Reshaping a minibinder against a bacterial HIRAN domain

The binder covers a face of a bacterial HIRAN domain-containing protein where a strand near the N-terminus runs beside a short helix. Leucines, a valine and a tryptophan supply hydrophobic surface, and lysines and arginines line the edges.

Target: MPSRKKVILQESPLAGFQYHRGPAIWPFLQLGETLHLKREPSNPHDRYAIAVWFKNEHLGYIPKRENRTLARLLDQGERLEATIIRLLDDDNPWRRIRFQVTWIGERTSEWVS

Starting binder, 63 residues: MSEEVSITLQYDDDKNILKARIKRGNAEETFIAENPEEDDVEIYDKIDDVVLEILEELKKEEQ

A model of the two together, with the target as the first chain:
Amino acid sequence: MPSRKKVILQESPLAGFQYHRGPAIWPFLQLGETLHLKREPSNPHDRYAIAVWFKNEHLGYIPKRENRTLARLLDQGERLEATIIRLLDDDNPWRRIRFQVTWIGERTSEWVS
Amino acid sequence: MSEEVSITLQYDDDKNILKARIKRGNAEETFIAENPEEDDVEIYDKIDDVVLEILEELKKEEQ
Repeated sequence: MPSRKKVILQESPLAGFQYHRGPAIWPFLQLGETLHLKREPSNPHDRYAIAVWFKNEHLGYIPKRENRTLARLLDQGERLEATIIRLLDDDNPWRRIRFQVTWIGERTSEWVS
Repeated sequence: MSEEVSITLQYDDDKNILKARIKRGNAEETFIAENPEEDDVEIYDKIDDVVLEILEELKKEEQ
């Protein structure tokens, strides 16, 4: 398999934890789990919105004040991976989930066979 | 020689301060914006420029 460059772009808290599925699935979240970033360019409240999902469960969003660069990269077709790096059972919803976003370089060569 | 790159973006909601630290090899830049606005924040433009430049350089190295 060809090697790929990886660049850590951002560490973020999850925005909106209390308003989505996080509280319901909290016992199933673990450090190191992959989170999926889904662009919502038609979001009426934020044109840079990026929803954060764990499997089929909507957890919340990339914070609005931290999402612009990531949104533009996603719109350009770049690959970004998100991974849970901290979980706290805390009264402050902003402290519940922290994750790391990593840029994944070069796609697989199409002609390797 | 490959370089390590990391970007740390932190927003302090209590103080309304956005801080960005961008580290590339031995170089490091720190940007602080007090009371940032969504669309006219110089810190976001600087972050975008640095990130895109770094990623384009890495894409060229993969070829």

All structures and binding effects here are computed from modelled interfaces, not measured. The starting binder lays its first strand along the target's strand, and its helix across target R68, T69, L73 and W103. Each mutant is built on the best design so far, the incumbent, and edits always refer to binder residues.

1. The edits are L9W, I47F and L52W. Binder L9 grazes target Q10 and E66, I47 grazes target T69, and L52 rests on target L73. The predicted interaction matches the incumbent's, so the starting design stays. W9 lies against target Q10, W52 spreads over target R72, L73 and Q76, and F47 finds no lasting partner. There seems to be room for these rings, but no net reward.

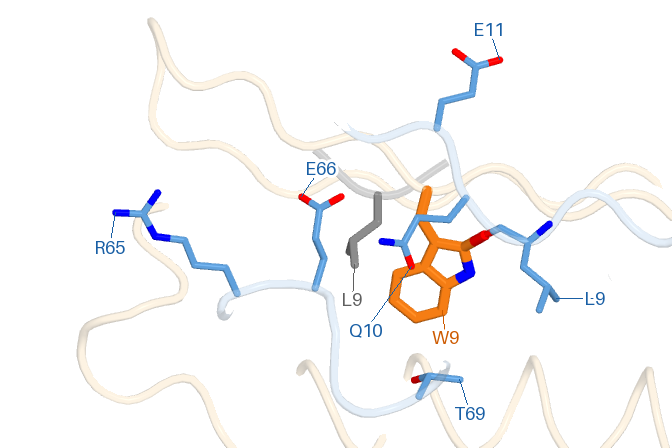
L9W near target Q10, E66 and T69, with the old side chain gray, the new one orange and target residues blue. Throughout, dashed lines are the polar contacts of just the one model drawn; the description keeps to bonds found in a majority of the models.

2. L55W replaces a leucine nestled among target V7, L73 and W103, while E62D shortens a side chain lying by target K5 and G105. Of the two designs, the incumbent is the better predicted binder. The mutant cannot be placed reliably on the target. An indole may be too bulky for the leucine's site, though the edits are not separated.

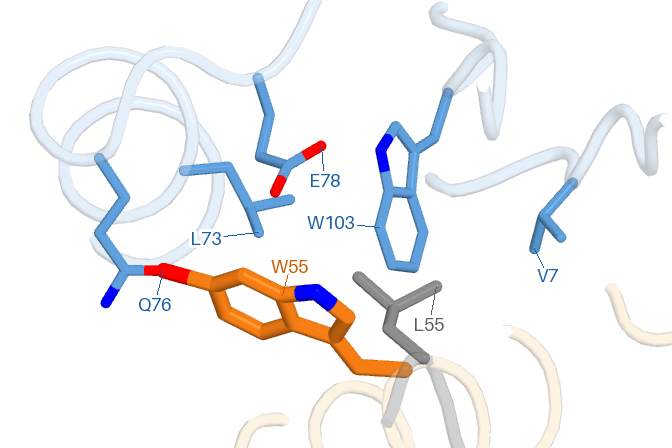
L55W among target V7, L73 and W103.

3. Here Y11F, D39Y and L55Y come together. Y11 lies against target R65 and E66, D39 has no regular partner, and L55 occupies its hydrophobic patch. This mutant is predicted to bind less avidly than the incumbent. Its placement is again uncertain, and a large ring at 55 is the common suspect.

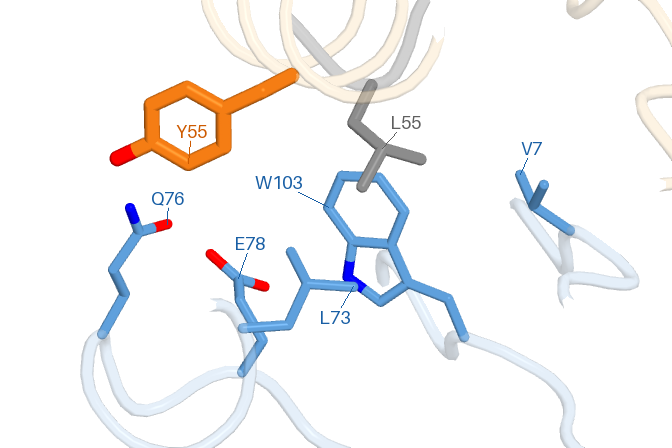
L55Y with target V7, L73 and W103.

4. The edits are L18F, Y44W and E62D. L18 brushes target R65, Y44 leans on target R68, and E62 sits by target K5. In the prediction this binder far outperforms the incumbent and replaces it. F18 meets target E66, W44 stays on target R68, and D62 forms a salt bridge with target K5. The first strand also resettles: binder I7 loses its backbone hydrogen bond to target I8, while binder L9 gains contact with target L9 and T69. Broader aromatic faces and the new charge pair could all contribute. The recurrence of E62D also points to L55W as the trouble in mutant 2.

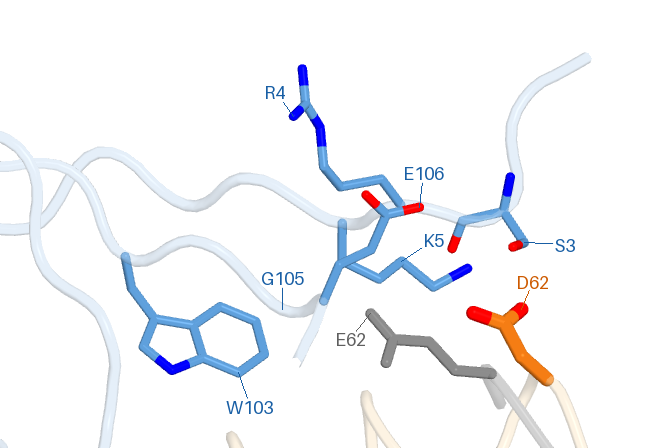
E62D beside target S3 and K5.

5. I47V trims a side chain that skims target T69, and D62N neutralizes the partner of target K5. The modelled interaction is far weaker than the incumbent's. V47 still skims the threonine, and N62 hydrogen bonds to target T108 through backbone, but the salt bridge is gone. Losing an acid beside a lysine is the more visible explanation.

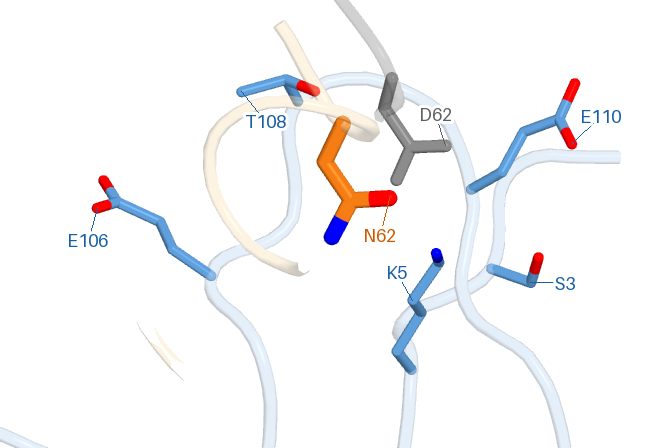
D62N near target K5 and T108.

6. A33V alters a strand residue with no regular target contact, and V41P a helix residue just within reach of target R68. The better predicted binder is the mutant, which becomes the incumbent. The contacts are unchanged and do not explain the gain. Proline near the start of a helix may help hold its shape.

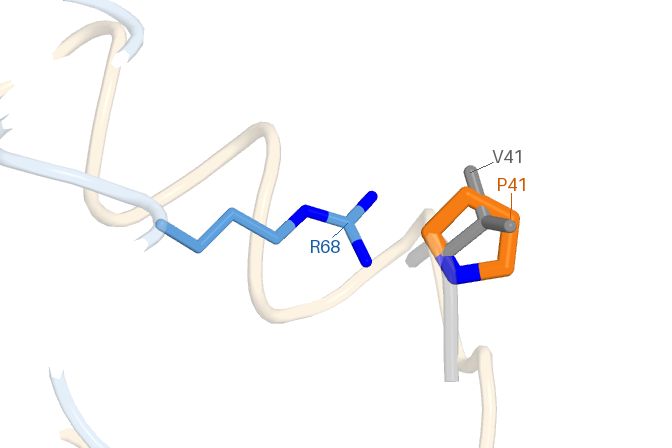
V41P near target R68.

7. The edits are E37W, D48E and Q63F. E37 pairs with target R65, D48 hydrogen bonds to target T69 and pairs with target R72, and Q63 is free. The mutant is expected to bind less avidly, and is dropped. W37 covers target K64 and R65 without a salt bridge, E48 pairs with target R68 and R72, and F63 lies among target S3, R4, K5 and R107. Aromatic cover on such exposed basic side chains may not repay the lost charge pair.

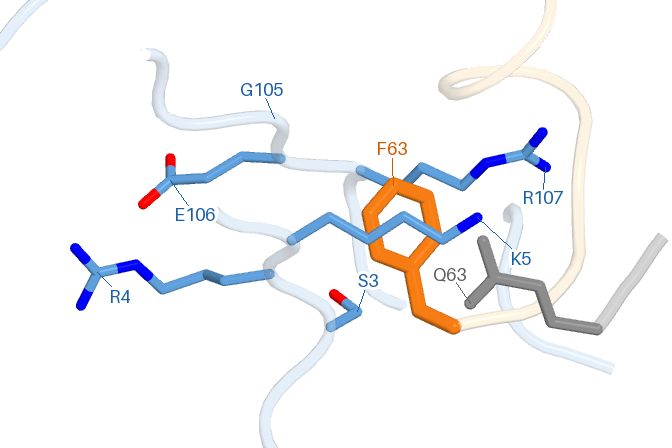
Q63F near target S3, R4, K5 and R107, with the old binder laid onto the new pose.

8. F18L removes the ring lying on target E66, and D48G the side chain engaging target T69 and R72. This binder underperforms the incumbent in the modelling. L18 still reaches target E66, but G48 only brushes target R72. Binder Y11 loses its hold on target R65 and E66, and binder L9 parts from the target's L9. The phenylalanine may brace the neighbouring strand, though the lost aspartate could also matter.

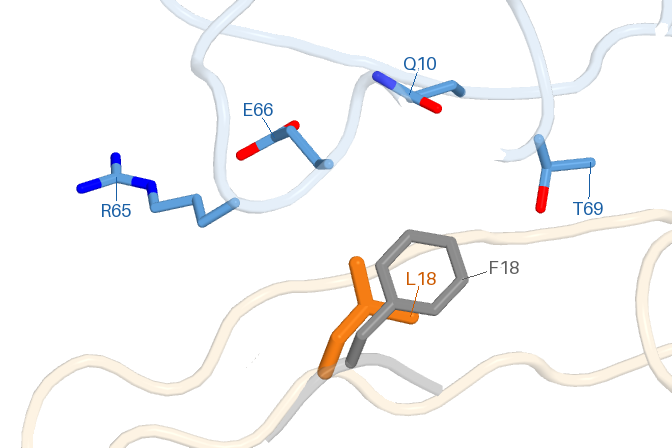
F18L beside target R65 and E66.

9. Next come T8F, L9I and L55I. T8 grazes target L9; binder L9 pairs with that residue's backbone and touches it, Q10 and T69; L55 rests on target L73 and W103. The predicted interaction is far weaker than the incumbent's. F8 reaches target E11, but I9 loses its packing against target L9, and I55 loses target L73. Isoleucine branches closer to the backbone than leucine, and seems to fall short at both sites.

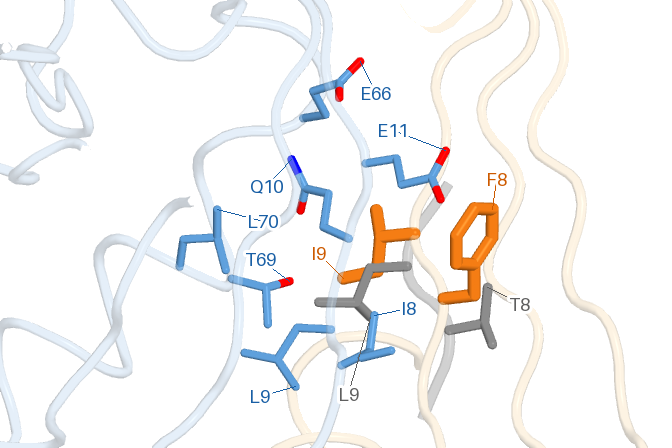
L9I and T8F near target L9, Q10, E11 and T69.

10. E37Y replaces the acid paired with target R65, and V51I enlarges a residue touching target L73. The incumbent is by far the better predicted binder. Y37 lies on target K64 and R65, hydrogen bonding to the arginine, and I51 keeps the valine's partner. The contacts leave so large a loss unexplained; a ring may suit this loop poorly, or the extra methyl may crowd the helices.

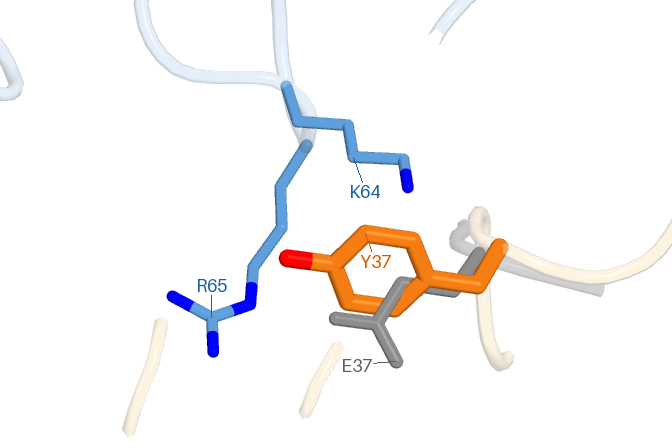
E37Y beside target K64 and R65.

11. The edits are T8I, D49E and E56D. T8 skims target L9, D49 pairs with target R72, and E56 sits near the like charge of target E78. The mutant is predicted to bind less avidly than the incumbent. I8 adds no contact, and neither new acid has a regular partner. Losing the salt bridge at 49 plausibly outweighs any relief at 56.

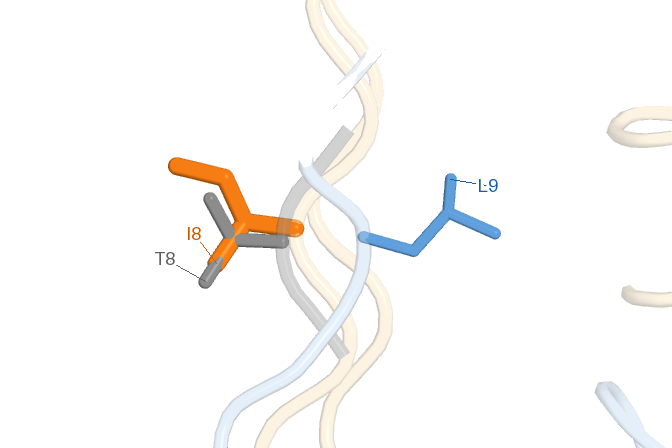
T8I next to target L9.

12. K19R changes a residue that does not engage the target, and D48E lengthens the acid at target T69 and R72. This binder is predicted to outperform the incumbent, and both edits are kept. R19 remains unengaged, while E48 gives up the threonine and bridges target R68 and R72. Its longer reach may help, which would put the loss in mutant 7 on the aromatic edits.

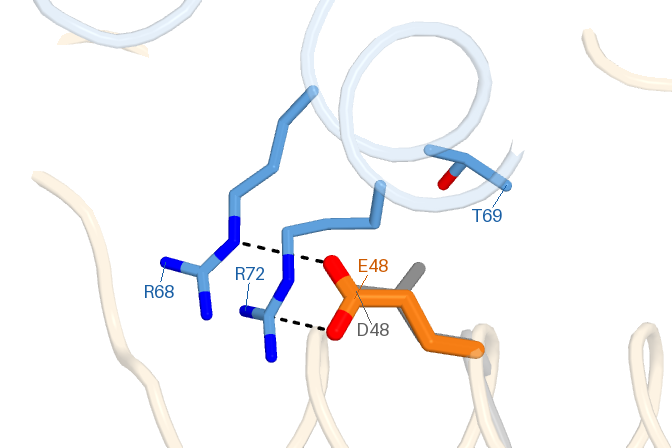
D48E with target R68, T69 and R72.

13. L9V shortens the binder leucine against target L9, Q10 and T69, and L55R puts a charge where leucine meets target L73 and W103. The computed interaction is far weaker than the incumbent's, and no dependable binding arrangement emerges. Valine probably underfills the first site, while arginine is costly to bury in the second.

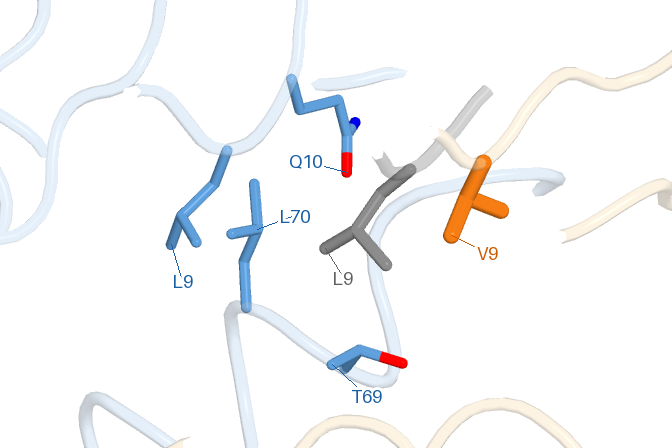
L9V near target L9, Q10 and T69, with the mutant laid onto the earlier design's pose.

14. The edits are F31Y, E37L and E48G. F31 has no regular target partner, E37 lies against target R65, and E48 bridges target R68 and R72. The mutant is the better predicted binder and takes over. Y31 stays unengaged, L37 lies along target K64 and R65, and G48 merely grazes target R72. Binder I47 now rests on target T69, while binder D45 and D49 engage target R72. Leucine may suit the aliphatic stems of the basic side chains, and glycine may let the helix settle closer. An acid at 48 is evidently dispensable here, which casts suspicion on F18L in mutant 8.

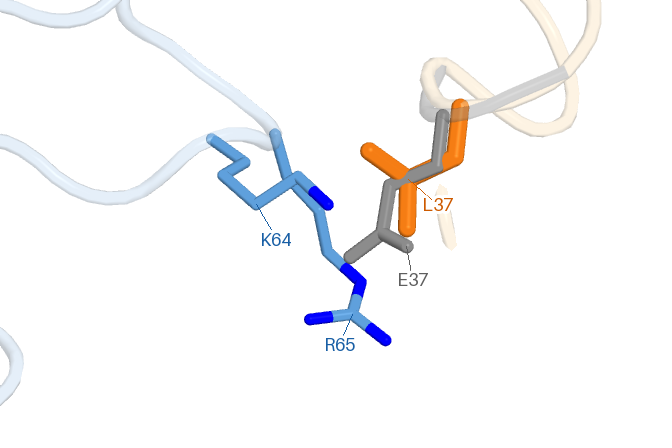
E37L beside target K64 and R65.

15. Here the edits are L9R, P41V and L58K. Binder L9 sits against target L9, Q10 and T69, P41 near target R68, and L58 on target K5 and W103. The mutant is expected to bind far less avidly than the incumbent, and its position on the target is unresolved. Replacing leucines with positive charges against an already basic face is a likely cause.

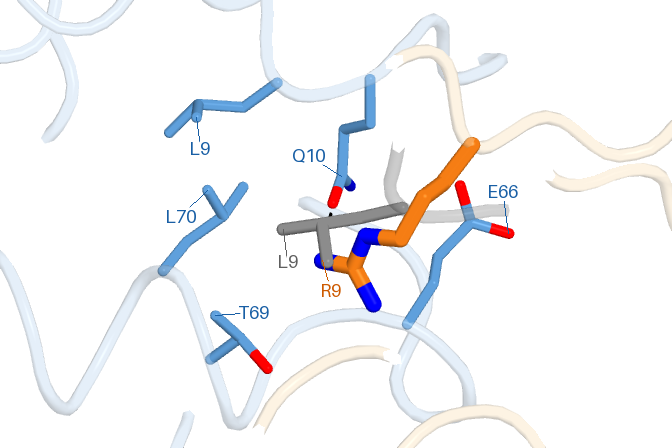
L9R among target L9, Q10, T69 and L70.

16. P36Q and L37W alter the loop lying on target R65 and, through L37, K64; I47L changes the residue on target T69. In the modelling this binder falls far behind the incumbent, with no trustworthy placement. Losing proline may loosen the loop, and a ring at 37 again accompanies a loss, but no edit is isolated.

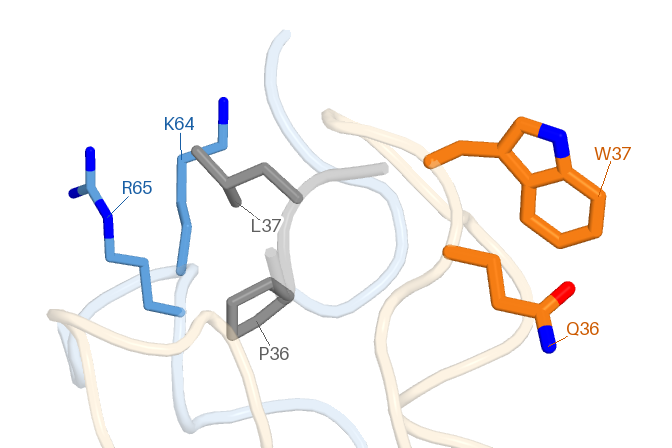
L37W and P36Q by target K64 and R65, with the mutant laid onto the earlier design's pose.

17. The edits are L9I, F18S and D39N. Binder L9 touches target L9, Q10 and T69, F18 covers target E66, and D39 brushes target R68. The predicted interaction is far weaker than the incumbent's. I9 again keeps the backbone pairing but loses the packing against target L9. S18 hydrogen bonds to the backbone of target R65, and N39 has no partner. New hydrogen bonding apparently cannot replace the hydrophobic fit.

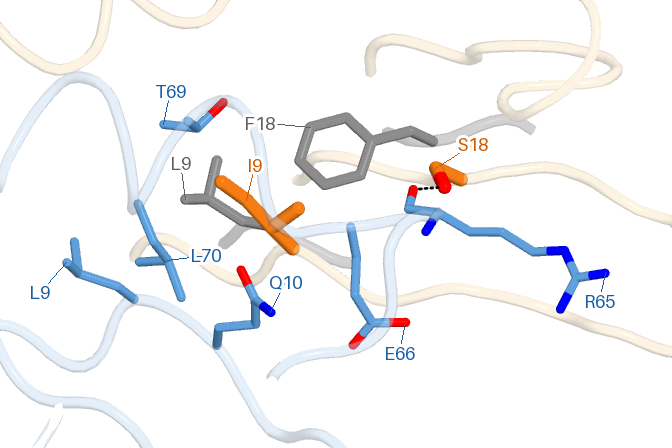
L9I and F18S near target L9, R65 and E66.

18. F18L shrinks the side chain on target E66, and L55F enlarges the one on target L73 and W103. The incumbent is much the better predicted binder. L18 keeps its partner, and F55 adds target V7, L9 and E78, yet binder L9, I47 and L52 lose target L9, T69 and R72, respectively. The ring at 55 may wedge the helix away, although the contact at binder L9 also vanished with F18L in mutant 8.

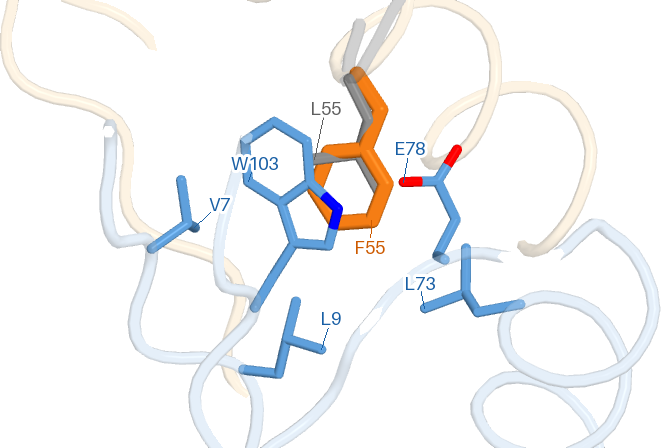
L55F among target V7, L9, L73, E78 and W103.

The best design is mutant 14, with a confidently modelled interface and far better predicted binding than the start. It carries L18F, K19R, F31Y, A33V, E37L, V41P, Y44W, D48G and E62D.

Final binder: MSEEVSITLQYDDDKNIFRARIKRGNAEETYIVENPLEDDPEIWDKIGDVVLEILEELKKEDQ

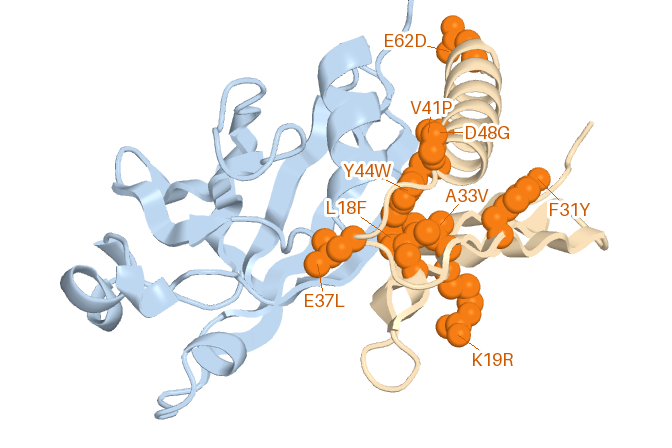
The final complex, with the target pale blue, the binder pale orange and side chains that differ from the start as orange spheres.

Since edits always came in groups, the preferences at single positions are inferences. The predictions favor a hydrophobic centre, with binder L9 paired to the target's strand and binder V51, L52, L55 and L58 covering target L73 and W103. Every mutant replacing L55 fares worse. Position 9 tolerates tryptophan in one mutant, but β-branched residues and arginine there accompany large losses.

Around that centre, the predictions favor aromatic binder residues at 11, 18 and 44 against target R65, E66 and R68, and leucine at 37 along target K64 and R65. Position 48 can be glutamate or glycine. Aspartates at 49 and 62 suit the basic rim, pairing in the final model with target R72 and R107, while binder E61 meets target K5 and binder K59 meets target E78. The changes to avoid are rings at 37 or 55, a smaller residue at 18, positive charges in place of the central leucines, and loss of the charge pairs at 49 and 62.